Interviewer: How does a small protein hold on to a surface that mixes an open strand edge, aromatic and aliphatic side chains, and scattered charges? That is the problem posed by this site on LptC, the periplasmic protein of the LPS export ABC transporter, from Bacteroidota.

The target sequence is: MIVKRFSYFFFIGFIVSCNSTSSFTEINPAIFDNKSSSSTFIIQRMDFIETYISKIDFKANDSDKLNTNELDVQGDKRIITTNESEKNIVLRNNSIVRVWYKDHLVNNFIKSKVFYYENDKLICIKLYEILPNEFNIATLYKRTIYFHNDLPISDSDAFNQTNNTQTLAFLGREYLKNEYLSLK

The starting minibinder, 72 residues long, is: MSAEIYTVRLRLTRAERREIARRAESSGGDVSPVELARRRAVRLAEELMDALADGRPFDPSPYSLTVSRRRR

Modelled complex:
């Protein structure tokens, strides 16, 4: 059982007022200078993002069951698979809202990168790595990065030397451009 | 905030051990039972990863596995 998902789902339900994104899009830069205000804002922003993400993911999973439209632009899910890679793109009203890249690597290593967008701006990155272990154990690593106005406001592994936050943010913005081009 | 580490442990029942042994024997000794158990654990961890990435619920009870979370 994934205890984090239950706890997070419960909090998102109570922060329904955060669905009003306009209240967060007018954030005064001076708020970042106020340490106590900044902390409260960051928590509220992360909760808002997770609520938004949950709606994207729910819509995408629901449309997989029902949608057979060949011009499916409302919650459409596209999966492109090669021998070692899979790409999954979710659209909402002709806008890309999620892109998921999954790669199977040597020695049973598996990596996934998930990018979420709101109004064509990167709002969240979720990274996963599966490392095989001995016998009956595998390890799953998860890193989450949240953004507000293109700036990272939280990164669960901010000092990662291999994949620094700014490089991942740049990739997320470039991936969005590339995926829009590939749709045309 | 810290990265999350999930440990996916497959708890093998007697029936599962017999099935793994049967598959290893059917391979003519090309794949050991230990390697088959490792591959199964990795495959189940991938199902957990896919469920997390896709925002779907994951129920470990049908797989005889334990999932624990630690911060690193």
């Amino acid at each position: 059982m994934i205890v984090k998902r239950f706890s997070y789902f419960f909090f998102i339900g109570f922060i329904v007022s955060c669905n009003s994104t306009s209240s967060f899009t007018e954030i005064n830069p001076a708020i970042f200078d106020n340490k106590s205000s900044s902390s409260t804002f960051i928590i509220q922003r992360m909760d808002f993002i997770e609520t938004y993400i949950s709606k994207i993911d729910f819509k995408a999973n629901d449309s997989d069951k029902l949608n057979t439209n060949e011009l499916d632009v409302q919650g459409d899910k596209r999966i492109i698979t090669t021998n070692e890679s899979e790409k999954n793109i979710v659209l909402r009203n002709n806008s890309i809202v999620r892109v998921w890249y999954k790669d199977h690597l040597v020695n049973n290593f598996i990596k996934s990168k998930v990018f979420y967008y709101e109004n064509d701006k990167l709002i969240c990155i979720k990274l996963y790595e599966i490392l095989p272990n001995e016998f009956n154990i595998a390890t799953l690593y998860k890193r989450t990065i949240y953004f507000h106005n293109d700036l990272p406001i939280s990164d669960s592994d901010a000092f990662n030397q291999t994949n620094n936050t700014q490089t991942l943010a740049f990739l997320g913005r470039e991936y969005l451009k590339n995926e829009y081009l590939s749709l045309k | 905030m810290s990265a999350e580490i999930y440990t996916v442990r497959l708890r093998l029942t007697r029936a599962e051990r017999r099935e793994i042994a049967r598959r290893a024997e059917s391979s003519g000794g090309d794949v050991s039972p230990v390697e088959l158990a490792r591959r199964r654990a990795v495959r189940l961890a991938e199902e957990l990863m896919d469920a997390l990435a896709d925002g779907r619920p994951f129920d470990p009870s049908p797989y005889s596995l334990t999932v624990s979370r630690r911060r690193r």

Designer: Every structure and binding change here is a computational prediction, not an observation. In the starting model, the binder's first strand pairs with the target's backbone from Asn136 to Lys142, while its second helix lies across the target's sheet. Each round builds on the best design so far, the parent.

Interviewer: Round one changes the binder by Ala3Leu + Ser26Ala. Ala3 rests against target Tyr141 and shares a backbone hydrogen bond with target Ser156. Ser26, in the first helix, has no lasting target contact. What happens?

Designer: The pair is computed to be favorable and becomes the parent. Leu3 keeps the backbone bond and now lies against target Arg143, while binder Arg38 gains contact with target Pro132. Leucine's longer reach may improve packing at the strand's end, though neither change is tested alone.

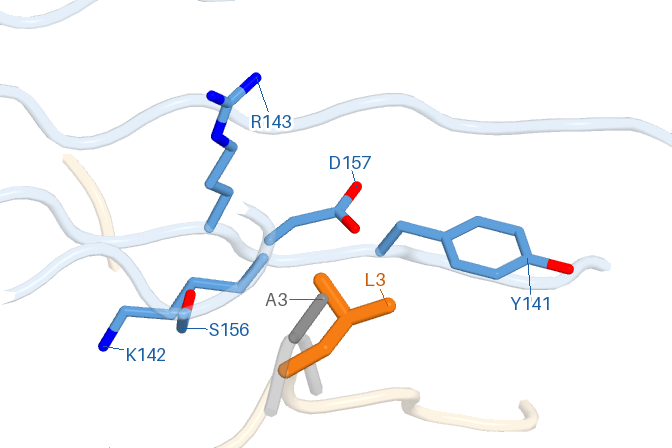
Ala3Leu near target Tyr141, Arg143 and Ser156, with the old side chain gray, the new one orange and target residues blue. Here and below, any dashes link polar atoms that lie close in one sampled model; only those that persist from model to model count as bonds in the text.

Interviewer: Thr7, in the first strand, only grazes target Ile137 and Ala138. What about Thr7Met?

Designer: That is computed to be unfavorable, so threonine stays. Methionine touches the target no more closely, and the binder loses Leu3's backbone bond and Asp54's salt bridge to target Lys77. Beta-branched threonine suits strands, so replacing it may loosen the pairing.

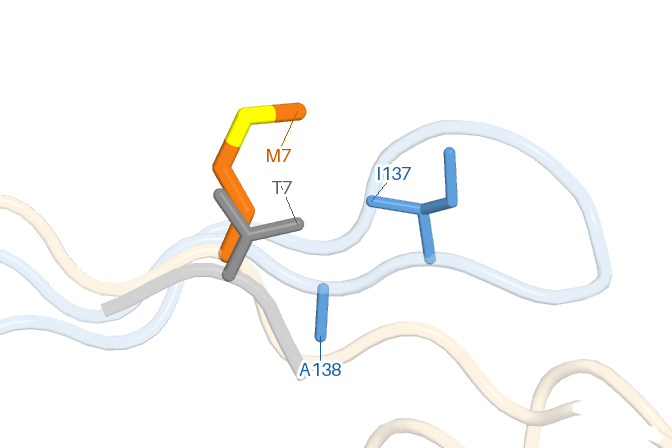
Thr7Met beside target Ile137 and Ala138.

Interviewer: And Leu65Val, in the second strand, where leucine has no regular contact with the target?

Designer: It is computed to be favorable and is carried forward. Valine also stays off the interface, but binder Glu35 gains a hydrogen bond to target Asn108, binder Val42 meets target Ile110, and binder Ala53's backbone bonds to target Tyr116. Valine's preference for strands may settle the fold that supports the helix.

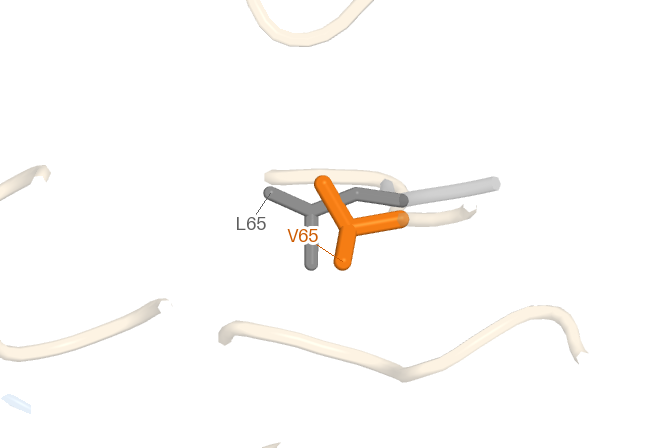
Leu65Val, with no target residue close enough to draw.

Interviewer: Binder Ala53 has that backbone bond and nestles against target Trp100 and Tyr128. How does Ala53Leu fare?

Designer: The change is computed to be unfavorable and is dropped. Leucine touches target Trp100 and Val114 but gives up Tyr128 and the Tyr116 bond. Along the binder's helix, Glu46, Met49 and Asp50 also lose packing. The larger side chain probably keeps the helix from seating closely.

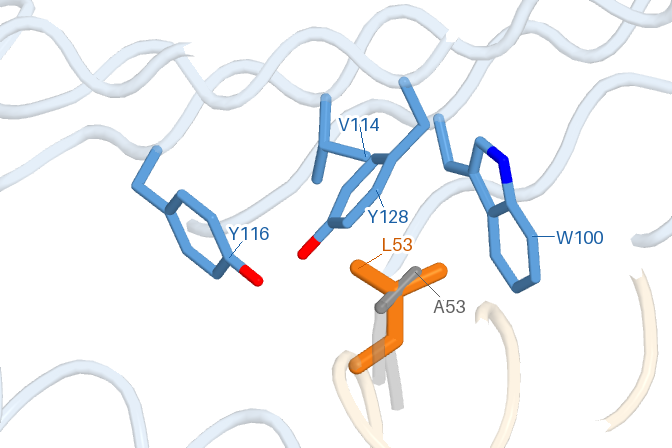
Ala53Leu among target Trp100, Val114, Tyr116 and Tyr128.

Interviewer: Round five is Ile5Asn + Arg9His + Ala53Lys. In the parent, Ile5 contacts target Tyr141, Arg9 contacts target Ile137, and Ala53 sits against the same aromatic pair. What is the result?

Designer: Together they are computed to be strongly unfavorable, and the parent stands. The variant cannot be placed reliably on the target, so its contacts are unknown. Losing a hydrophobic strand residue and crowding position 53 are plausible causes, but they cannot be separated.

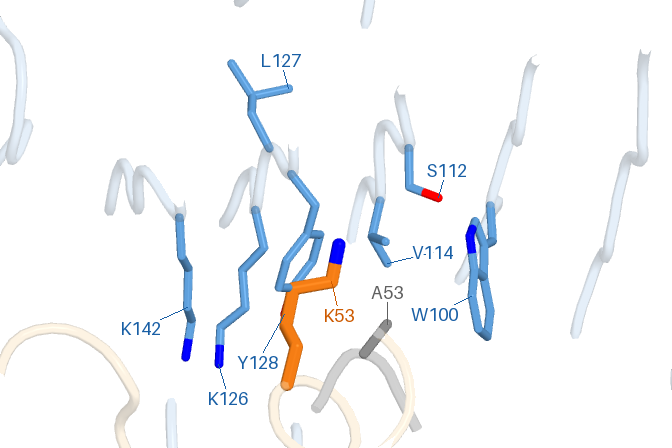
Ala53Lys laid onto the parent's pose, near target Trp100, Val114 and Tyr128.

Interviewer: What of Thr13Ser, at a loop position with no consistent target contact?

Designer: It is computed to be neutral and is not kept. Serine finds no partner either. Some contacts elsewhere lapse, including the backbone bonds of binder Leu3 and Ala53, which suggests that losing those need not be costly.

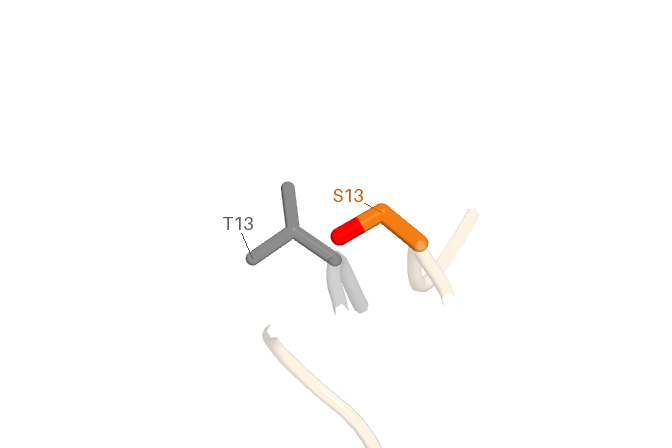
Thr13Ser, with no target residue near enough to show.

Interviewer: Next is Ala45Gly + Met49Ser, in the second helix. Ala45 touches target Ile130, and Met49 spreads across target Lys102, Ile110, Ser112, Tyr128, Ile130 and Leu140. How does that go?

Designer: This pair is computed to be strongly unfavorable and is discarded. Gly45 scarcely reaches target Ile130, and Ser49 retains only Ile130 and Leu140. The likely cost is leaving a largely hydrophobic patch uncovered, and both new residues are also poorer helix formers. Their individual shares are unknown.

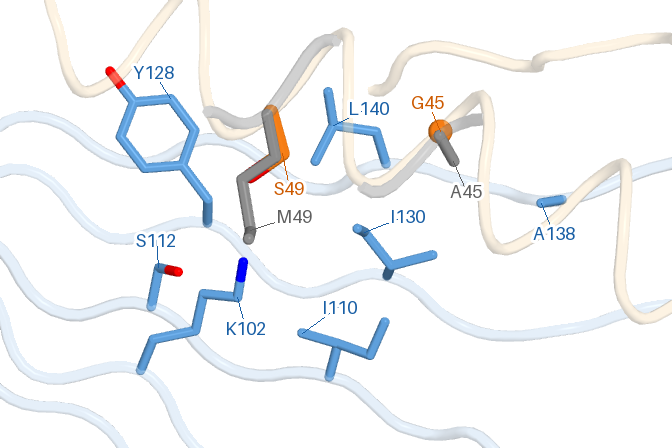
Ala45Gly + Met49Ser facing target Ile110, Tyr128, Ile130 and Leu140.

Interviewer: Then Met1Glu + Val42Trp? Met1 lies against target Tyr146 and Ser156, and Val42 against target Asn108, Ile110 and Pro132.

Designer: The computed effect is strongly unfavorable, so neither is kept. Glu1 only brushes the target. Trp42 adds target Ile130 and Leu131 to valine's partners, but binder Glu35 loses its hydrogen bond and binder Arg38 leaves target Pro132. The big ring may displace its neighbors, though the loss of methionine's packing could matter too.

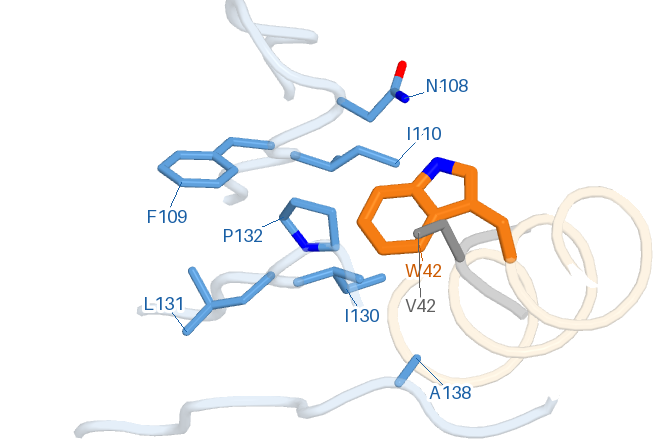
Val42Trp near target Asn108, Ile110, Ile130, Leu131 and Pro132.

Interviewer: Round nine is Leu10Tyr + Arg39Leu + Asp54Ser. Leu10 packs and pairs backbones with target Asn136, and Arg39 skims target Asn108. Asp54 touches target Asn61 and Trp100 and forms a salt bridge with target Arg98. What follows?

Designer: The set is computed to be unfavorable, leaving the parent in place. Tyr10 keeps the backbone pairing without the packing, and Leu39 remains peripheral. Ser54 still reaches target Asn61 and Trp100, but has no charge to offer Arg98. That missing bridge is one possible cause among several.

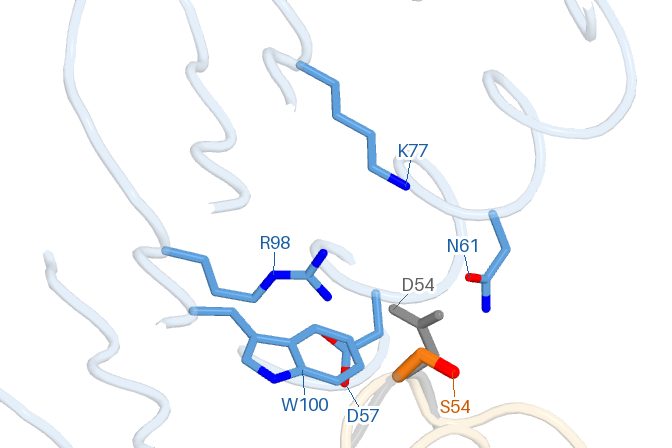
Asp54Ser near target Asn61, Arg98 and Trp100.

Interviewer: Arg70, in the binder's second strand, has no stable partner on the target. What does Arg70Ser do?

Designer: Predicted binding is essentially unchanged, and arginine stays. Serine is likewise out of contact, and only binder Asp54's packing against target Asn61 lapses. The position seems to contribute little.

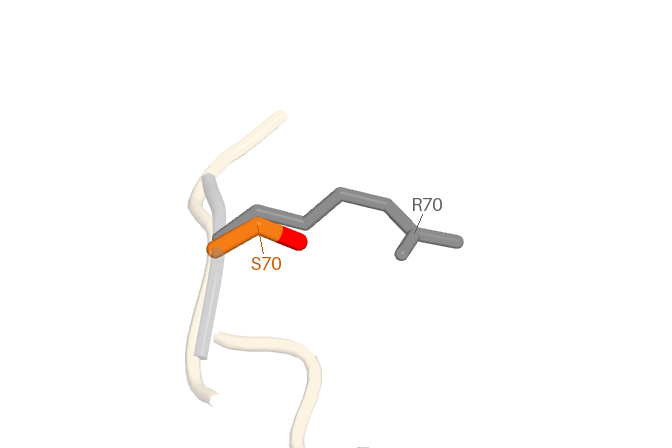
Arg70Ser, with no target residue within drawing range.

Interviewer: How about Ala53Asp, replacing the alanine that meets target Trp100, Tyr128 and, through its backbone, Tyr116?

Designer: Aspartate is computed to be unfavorable and is set aside. It touches and hydrogen-bonds to target Tyr128, but leaves Trp100 and brings its negative charge near target Asp57. Repulsion may contribute, although leucine's result suggests a broader preference for a small side chain here.

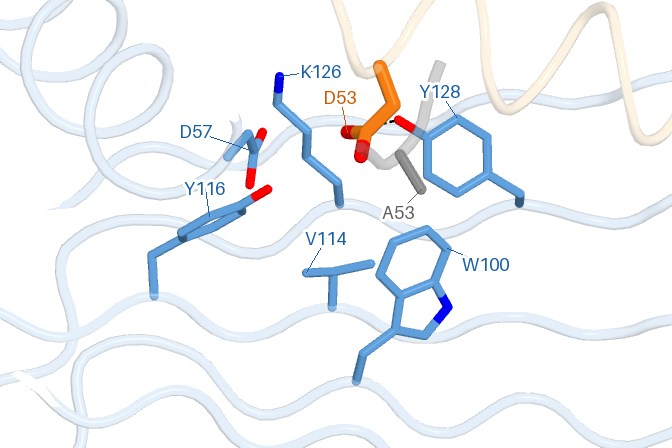
Ala53Asp near target Asp57, Trp100 and Tyr128.

Interviewer: Round twelve is Ser2Asn + Val8Trp + Leu10Asn. Ser2 grazes target Ser156, Val8 pairs backbones with target Ala138, and Leu10 pairs with and leans on target Asn136. And the outcome?

Designer: The combination is computed to be strongly unfavorable and goes no further. Asn2 stays marginal, both backbone pairings survive, and Trp8 even adds packing on target Ala138, so the local contacts do not explain it. Binder Leu3 changes partners and binder Ile5 leaves target Tyr141, which may reflect a shifted strand.

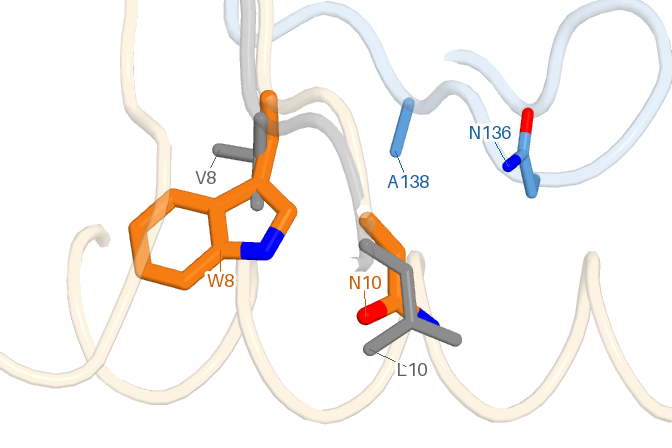
Val8Trp + Leu10Asn beside target Asn136 and Ala138.

Interviewer: What about Arg9Lys + Arg39Gln? Arg9 lies along target Ile137, while Arg39 hardly reaches target Asn108.

Designer: They are computed to be neutral, so the parent remains. Lys9 keeps the Ile137 contact, probably because lysine offers a similar aliphatic stem, and Gln39 stays at the fringe.

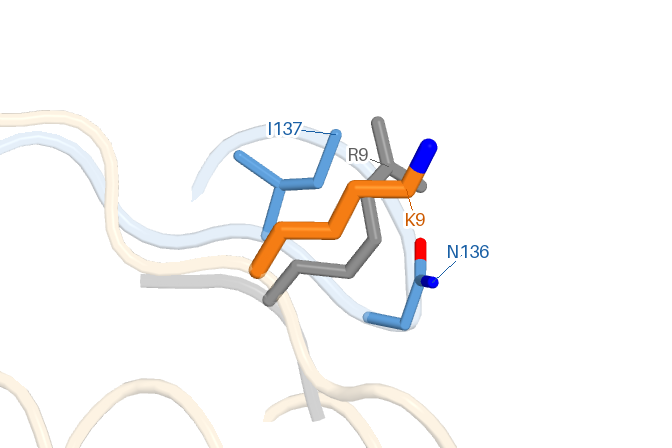
Arg9Lys beside target Asn136 and Ile137.

Interviewer: Glu47Ala + Thr66Ser + Ser68Thr alters the second helix and second strand, at positions without persistent target contacts. How does it compare?

Designer: This round is computed to be favorable, and all three changes enter the parent. None of the new residues engages the target, and binder Leu52 loses contact with target Tyr128, so the interface offers no explanation. Alanine's helix preference might help the fold, but no change is isolated.

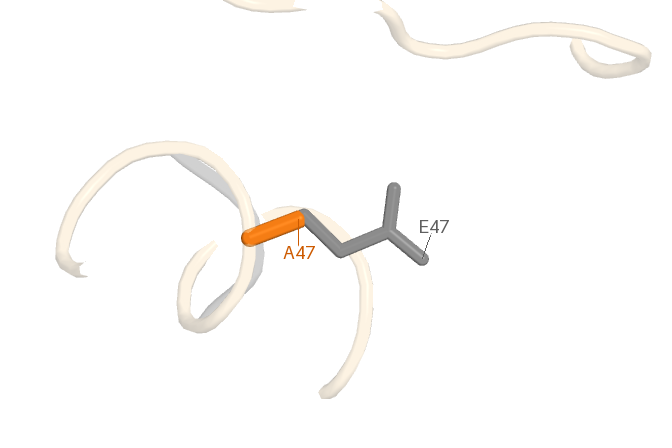
Glu47Ala, with no target residue close enough to appear.

Interviewer: Binder Arg38 rests on target Pro132 and Phe135 and shares a backbone hydrogen bond with the latter. What comes of Arg38Leu?

Designer: Leucine is computed to be unfavorable, so arginine is retained. The same contacts persist and give no reason for the difference. Arginine's length, or its charge near target Glu134, might matter.

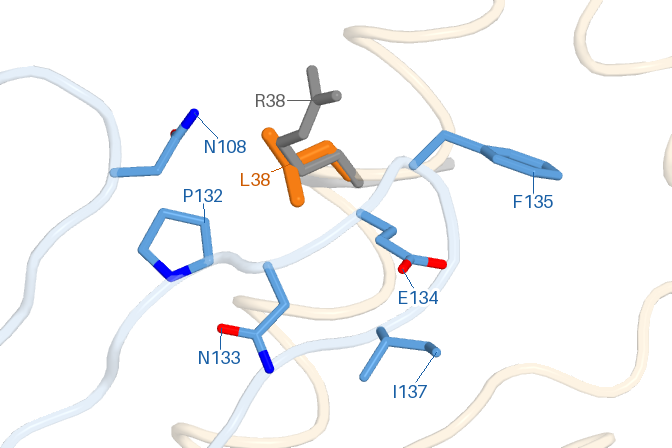
Arg38Leu near target Pro132, Glu134 and Phe135.

Interviewer: And Met1Lys + Leu3Lys + Asp50Asn? Met1 touches target Tyr146, and Leu3 meets target Arg143 and bonds to Ser156's backbone. Asp50 lies against target Trp100 and forms a salt bridge with target Lys102.

Designer: These are computed to be unfavorable together and are not adopted. Lys1 leaves target Tyr146, while Lys3 shifts to target Tyr141, Ser156 and Asp157, forming a salt bridge with the aspartate. Asn50 has only a hydrogen bond to target Lys102. The new charge pair apparently does not repay the lost packing and the lost bridge.

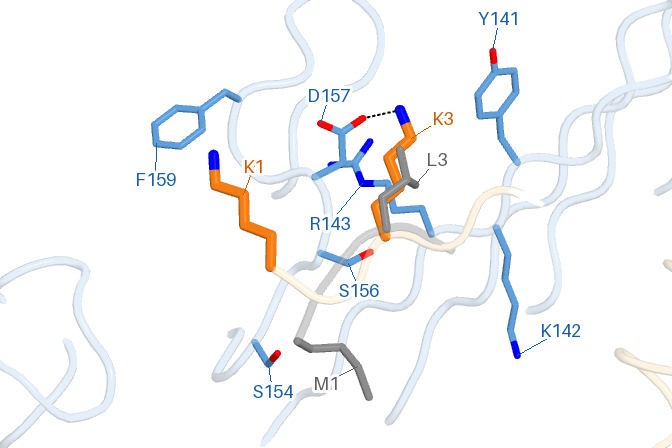
Met1Lys + Leu3Lys near target Tyr141, Arg143, Ser156 and Asp157.

Interviewer: Which design comes out best overall?

Designer: The parent from round fourteen, carrying Ala3Leu + Ser26Ala + Glu47Ala + Leu65Val + Thr66Ser + Ser68Thr. It is computed to be far more favorable than the start, with a confidently predicted interface.

Its sequence is: MSLEIYTVRLRLTRAERREIARRAEASGGDVSPVELARRRAVRLAEALMDALADGRPFDPSPYSVSVTRRRR

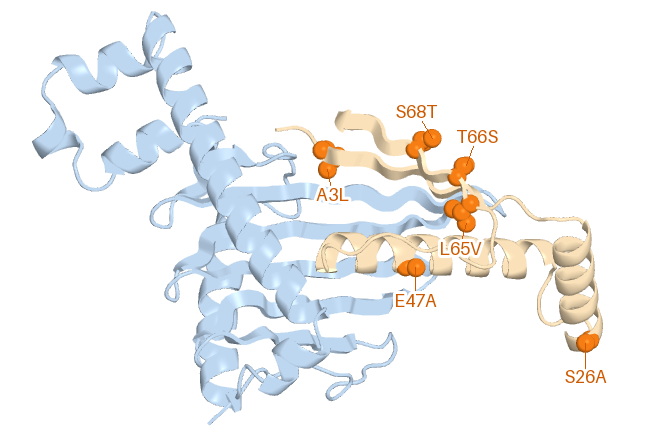
The final complex, with the target pale blue, the binder pale orange and side chains that differ from the start as orange spheres.

Interviewer: So what does this target want from a binder?

Designer: The predictions favor a paired strand beside a closely seated helix. Binder positions 4, 6, 8 and 10 bond through their backbones to target Lys142, Leu140, Ala138 and Asn136. The favored strand has hydrophobic residues at 3, 5 and 10 and threonine over methionine at 7, and it accepts arginine or lysine at 9.

On the helix, the favored pattern is compact side chains at 42, 45 and 53 around a long, nonpolar Met49, together covering target Trp100, Ile110, Tyr128 and Ile130. Acidic binder residues at 46, 50 and 54 meet target Lys102 and Arg98, and arginine is preferred to leucine at 38.

The predictions argue against bulk or negative charge at 53. Less certainly, because those changes come in groups, they argue against a large ring at 42, trimming 45 and 49, or removing the acids at 50 and 54. Most retained changes lie off the interface, which suggests keeping this contact pattern and refining the fold behind it.